The target was an acyltransferase from Amygdalobacter.

Target sequence: MKIVPLNVADSKKPKIESLPETFQLAKGWRRSVIKLVEFGLRRYYCITISPDFNRLNSEILALDEQTKRPYVIISNHQNFWDVPLIILAVSAWIDWVCKNELFDVPLFGNFLRKWAAIPFNRHKLDLTAIKTIIKRLKDKRIVGIFPQGHRCKTKEELLVYQPQSTIVNLIRKTHARVLLIGIAGEFKFHSKLELQMLPAFDLADFYDTDQSDDEIAYDLMRKVYTLAKKDYPTYDEMKQFKERHNEHTK

Starting nanobody sequence: EVQLVESGGGLVQPGGSLTLSCAASGFEVIVKRIAWYRQAPGKKRELVAGIRPFDKMDYMDSVKGRFTISRDNAKNSVYLQMNSLRAEDTAVYYCARRTYSYDGGGEYYFSWGQGTLVTVSS

Predicted starting complex, target first:
């Protein structure tokens, strides 16, 4: 039997995690890493970032303790460099949800922890990761999530890796604003990569309370793919694929 | 402070047109759900037309094809273009913002304008 004294948390105050400040520009070594990565990406790709990000960044950097709100960033995912690209576009610090296996890579795992990344096991229900995401959002931080849970380049991958409706519940529970970002282009040498966004919004201002979480998650990703200038399956196609897949995989 | 100020109401003959304006202050109309409601004497207030973030629009059946809701984000204003007006369109028209308050116990609440009277009469 594991006995936990009532006051264990009080008598052993956890060390304050050294998380980057969310609503200010990155500082120190983290800023140096961002600048180095930016230099490499801009030499390898032709990056265009929508001017709409200027307004977002001005709004975010002007927030104070009374006006701070959590954000969930949702984007399409096709390449490892998607995260660095969004980091270039958004001036606030983003706590990225990353696959659990990356945290076991020597040295890189510690880097991700210092980068405020959140490990997530995409192969099972990960209650610890979900609680961590909720905690970060309730602390008025910004969390970046790819609801597909996988990089998608083909229509078949889009049908297989449908957006997880859990993200809608997370947003509702935390009252986070939604920020949709689309990444257009292909990741080839000197190719054009373009980032587009919609103004941040509250789910309750756009969706009705009787719409299902699956419908909302789908519509969020459809909007992302419109911003990304890429085709996206219809809701009916996704439902039909799920039904056929469930019949064959049991 | 959130304020909504309607204007553009008046007397018009059947078949005529009016444009109602709703000037908003204290918030940005681009990211909020704004709607026009109307209330005829002795009747309940009813939704006429709504606009959601990113210009998703809804209309009551009796006004579809005759009324158009729109938004000018630069002027922070919402408009209701009313064409082919009928006597049954006579009402006080209100601009409203619907907000979901999680801190207020999980309820919708409304910020209303003062209303503008539209009379459709021969």

All structures and binding outcomes described here were predicted by computation, not measured.

The first mutant combined R52->Y in CDR2 with Y108->G in CDR3 and was predicted to weaken binding. R52 had formed a salt bridge with target D208 and lain against target F206, hydrogen bonding to its backbone, whereas Y108 had only grazed target T209. The mutant could not be placed reliably. Losing the arginine seemed the likelier cause, though the replacements were not separated. The starting nanobody remained the template, the best design so far.

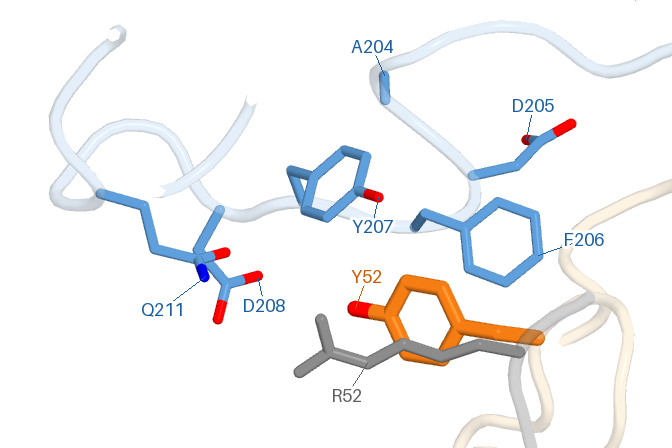
R52->Y beside target A204 to D208 and Q211, with the old side chain in gray, the new one in orange and target residues in blue. The close-ups each come from a single predicted structure, whose polar contacts are dashed; the discussion ignores those that don't recur across predictions.

K56->F, in CDR2, was predicted to destabilize the complex and was dropped. The lysine had rested against target F206. A phenylalanine might have suited that aromatic neighbour, but no dependable binding mode emerged, and the contacts did not explain the loss.

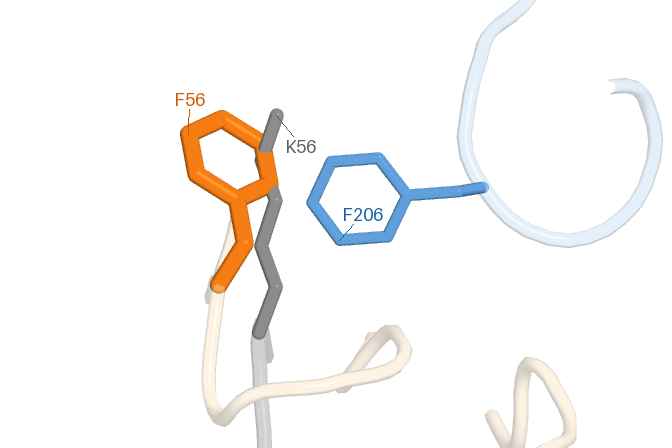
K56->F beside target F206.

With R52->A alone, predicted binding weakened, and the template stayed. Alanine could neither pair with target D208 nor donate a side-chain hydrogen bond to the backbone of target F206. The mutant's position was uncertain, but the result suggested that the arginine had helped anchor this template.

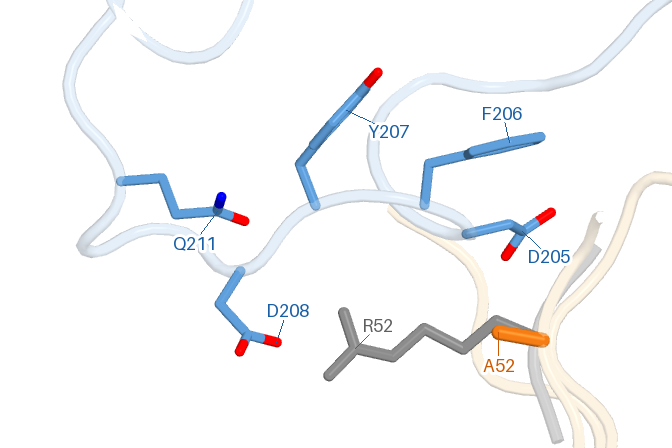
R52->A with target D205 to D208 and Q211.

The CDR3 replacement Y100->G was predicted to strengthen binding. The tyrosine had leaned on target A204, which the glycine hardly reached. Elsewhere, binder R33 gained a hydrogen bond to the backbone of target F206, and binder R98 gained one to that of target A204. Removing the ring may have let these arginines approach the target's main chain. This mutant became the template.

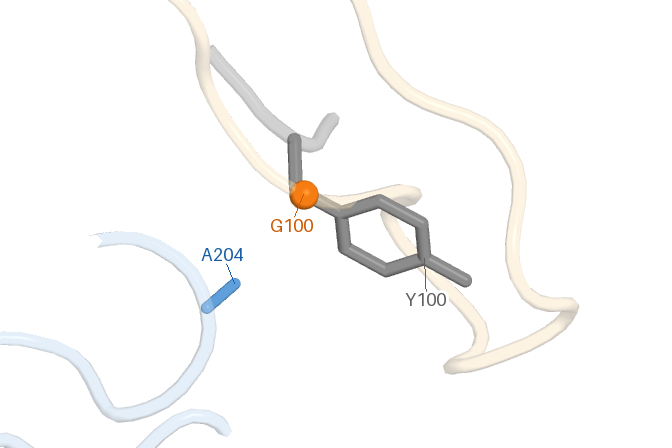
Y100->G next to target A204.

Pairing I30->E in CDR1 with R52->Y was predicted to destabilize the complex greatly, and neither was kept. I30 had only brushed target P199, while R52 had still held target F206 and D208. No trustworthy structure resulted. Removing the arginine's salt bridge was a plausible cause, but the glutamate's share was unknown.

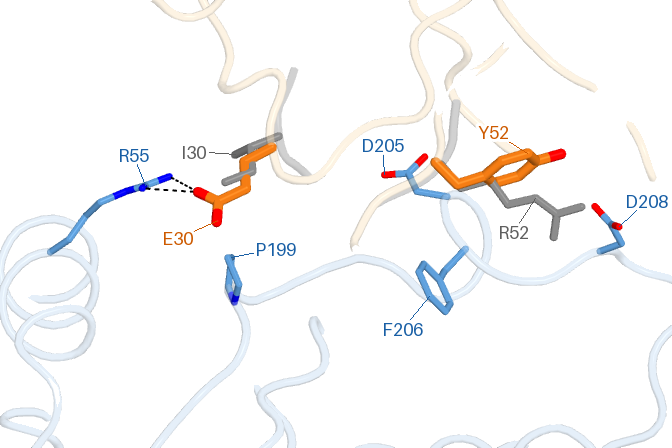
R52->Y and I30->E with target R55, P199, D205, F206 and D208.

Predicted binding fell sharply with R33->L in CDR1 and F54->Y in CDR2, leaving the template unchanged. R33 had lain along target D205, bonded to the backbone of target F206 and paired with target D208; leucine could supply neither polar contact. F54 had sat among target L198, P199, F201, F206 and K223, a largely nonpolar patch where a hydroxyl might be costly to bury. The mutant had no clear placement, and either replacement could have been responsible.

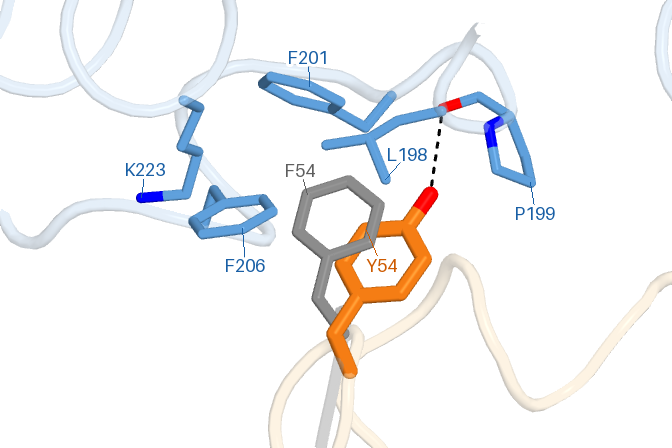
F54->Y among target L198, P199, F201, F206 and K223.

A mutant carrying R52->W and the CDR3 replacement R98->K was predicted to weaken binding severely and was set aside. Both arginines had paired with target D208 while bonding to the target backbone, R52 at F206 and R98 at A204. Tryptophan removed a charge, and lysine offered less scope for hydrogen bonding. That may have undone the network, although the new contacts could not be established.

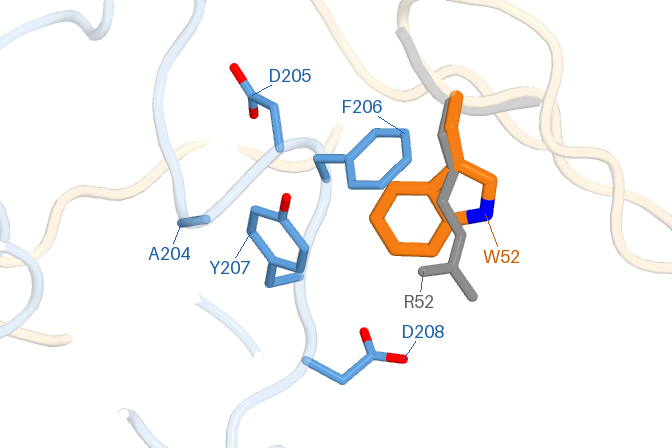
R52->W laid onto the template's pose, with target A204 to D208.

R33->K by itself was predicted to destabilize the complex markedly, so R33 was retained. Lysine preserved the positive charge that had paired with target D208, yet the mutant found no convincing fit. Charge alone was apparently insufficient. Arginine's longer side chain and forked guanidinium group probably allowed it to reach target D208 and the backbone of target F206 together.

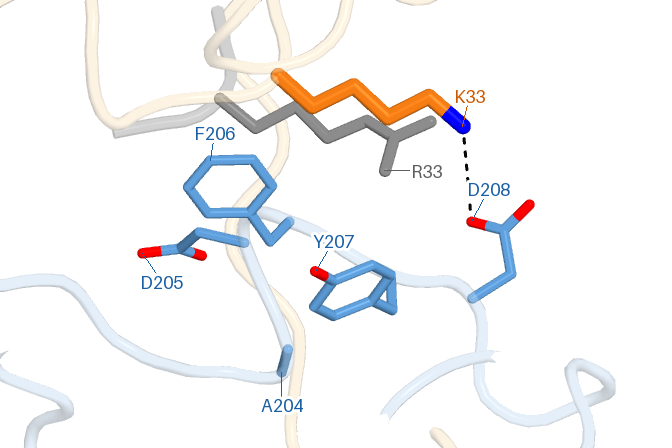
R33->K facing target A204 to D208.

Together, I30->F and the CDR2 replacement P53->N gave much weaker predicted binding and were discarded. I30 had made only marginal contact with target P199, and P53 had fitted against target D205 and F206. Added bulk at the first position or lost proline packing at the second could have mattered, but the modelled complex was too uncertain to tell.

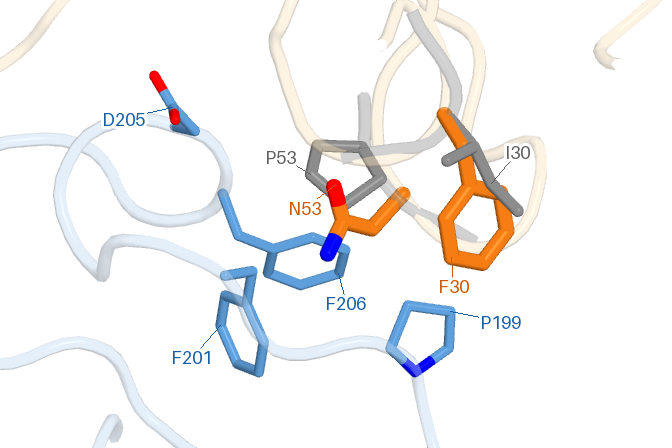
P53->N and I30->F laid onto the template's pose, with target P199, F201, D205 and F206.

The combination of R52->N and F54->S was predicted to stabilize the complex and became the template. The nanobody shifted on the target. N52 hydrogen bonded to target D208 in place of the old salt bridge, while S54 left the phenylalanine's nonpolar patch, lay against target Y207 and bonded through its own backbone to target R222.

In CDR1, binder E28 moved away from the like charge of target E59, paired with target R55 and met target P199. Binder I30 settled on target L198, and binder K32 lost both a salt bridge to target D202 and an unfavourable approach to target R69. The smaller side chains probably permitted a different seating that no longer needed R52, though neither replacement could be credited alone.

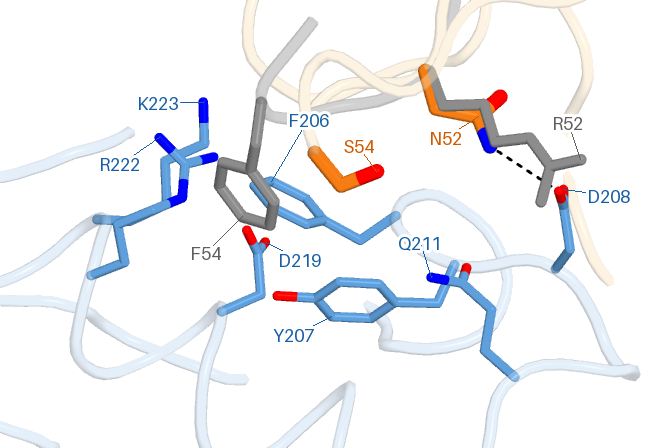
F54->S and R52->N, with the old binder laid onto the new pose beside target F206, Y207, D208, Q211, D219, R222 and K223.

In CDR3, Y102->F with Y108->T was predicted to weaken binding greatly, and both tyrosines stayed. Y102 had bonded to target H175 through its backbone, which phenylalanine could in principle also do. Y108 had only skimmed target A204 and Y207 to T209. These contacts did not account for so large a loss, and the mutant yielded no reliable structure.

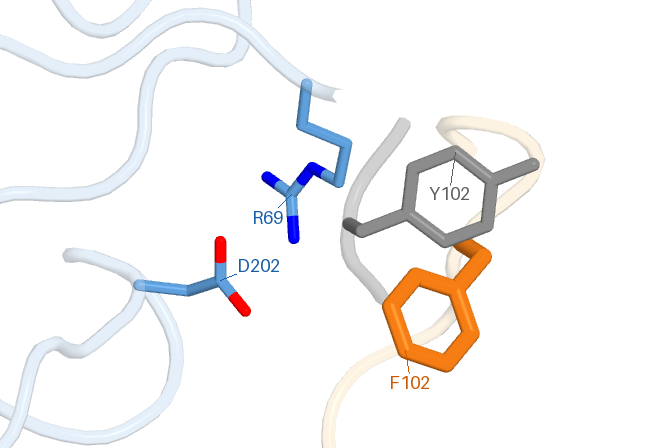
Y102->F laid onto the template's pose, near target R69 and D202.

A large predicted loss of complex stability followed V31->A in CDR1 with N52->Q, so the template was kept. V31 had nestled against target P199, F201 and F206, part of the patch once covered by binder F54. Alanine probably filled it less well, and the longer glutamine may have misplaced the amide that bonded to target D208. Without a credible placement, the two effects could not be weighed.

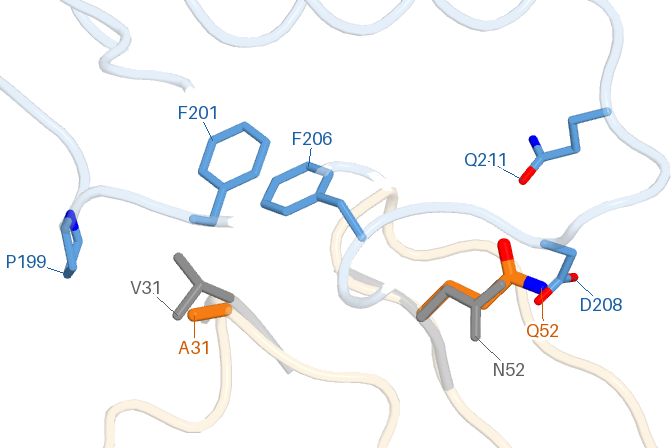
V31->A and N52->Q laid onto the template's pose, with target P199, F201, F206, D208 and Q211.

The mutant with E28->Y and P53->G was predicted to strengthen binding. Y28 gave up the salt bridge with target R55 but stayed against target P199. G53 kept a backbone hydrogen bond to target K223 and exchanged proline's packing against target F206 for a hydrogen bond between the two main chains. Binder R33 gained a similar bond with target D205 and a salt bridge with target D208, while binder N52 bonded to target Q211. Glycine has the backbone NH that proline lacks, which plausibly helped, although its effect was not isolated. Both replacements entered the template.

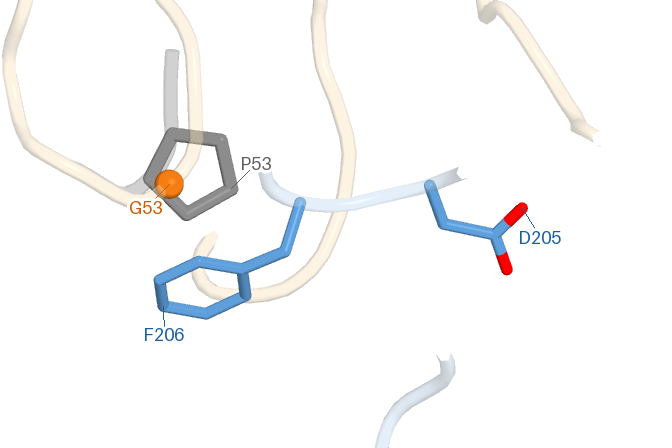
P53->G alongside target D205 and F206.

I30->E with the CDR3 replacement D103->T was predicted to stabilize the complex, and both were carried forward. E30 stayed against target L198 but lost isoleucine's contact with target P199. T103, like the aspartate, scarcely met target H175, and binder framework residue R71 came near the like charge of target K223. None of this explained the gain, but glutamate at position 30 was evidently tolerated in this template.

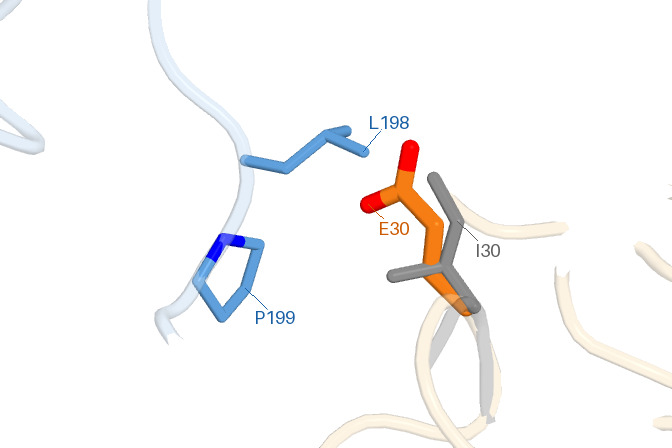
I30->E beside target L198 and P199.

Combining N52->Y with R98->I was predicted to weaken binding substantially, and the mutant was not kept. Y52 lay against target F206, Y207 and D208 but lacked asparagine's hydrogen bonds to target D208 and Q211. I98 merely brushed target D205, whereas the arginine had paired with target D208 and bonded to the backbone of target A204 and Y207. Binder R33 also lost its salt bridge, and binder G53 and S54 lost bonds to target K223 and Q211, respectively. New packing and new main-chain bonds to target D205 and F206 apparently could not replace that polar network.

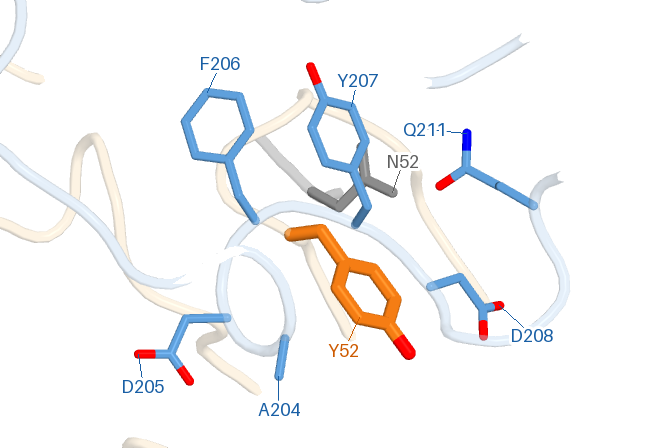
N52->Y with target A204 to D208 and Q211.

S54->F with the CDR3 replacement G104->I was predicted to destabilize the complex strongly. The restored phenylalanine kept the backbone bond to target R222 and contacted target F206, Y207, D219, L220 and K223. However, binder D55 lost its salt bridge with target R222, and binder K56 lost those with target D208 and D210. I104 made no lasting contact, where glycine had grazed target H175. The ring may have displaced its charged neighbours, though an effect of I104 could not be excluded.

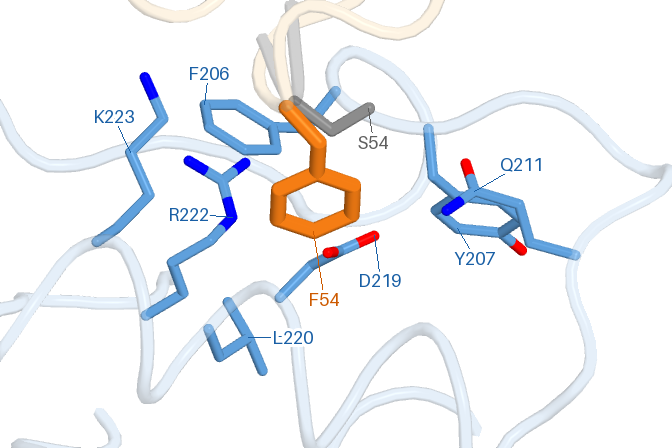
S54->F among target F206, Y207, Q211, D219, L220, R222 and K223.

The best design overall was the template carrying E28->Y, I30->E, R52->N, P53->G, F54->S, Y100->G and D103->T. It was predicted to bind far more strongly than the starting nanobody, and its interface was modelled with confidence.

Final sequence: EVQLVESGGGLVQPGGSLTLSCAASGFYVEVKRIAWYRQAPGKKRELVAGINGSDKMDYMDSVKGRFTISRDNAKNSVYLQMNSLRAEDTAVYYCARRTGSYTGGGEYYFSWGQGTLVTVSS

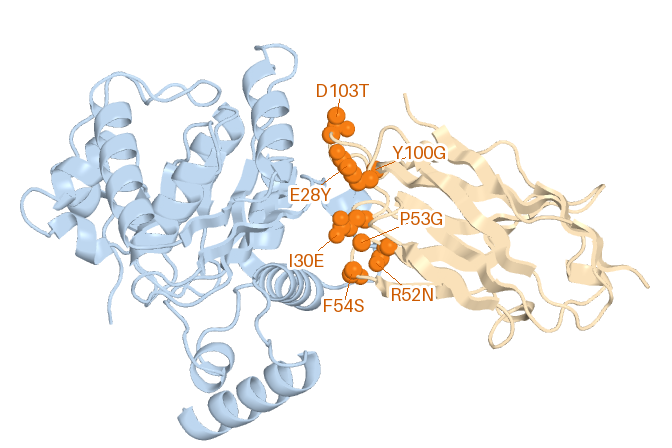
The whole final complex, with the target in pale blue, the binder in pale orange and side chains that differ from the start as orange spheres.

The predictions favoured a binder that met the target's A204 to D208 stretch with hydrogen bonds and surrounded target D208 with positive charge. Binder R33 and R98 served both roles, supported by K56, while binder D55 paired with target R222 and K223. At binder positions 52 to 54, the compact asparagine, glycine and serine were preferred, offering side-chain and backbone hydrogen bonds. Glycine was also favoured over tyrosine at position 100. Hydrophobic binder V31 covered target P199, F201 and F206, flanked by binder Y28 and E30, and binder Y102 engaged target R69 and H175.

Among single replacements, the predictions disfavoured lysine at binder position 33, phenylalanine at 56 and alanine at 52, all before the nanobody shifted. Paired replacements argued, less directly, against aromatic residues at 52, replacing R98, shrinking V31, changing Y102 and Y108 together, or returning a large ring to 54 after the shift. Extra packing was not favoured when it came at the cost of the salt bridges and hydrogen bonds around target D208.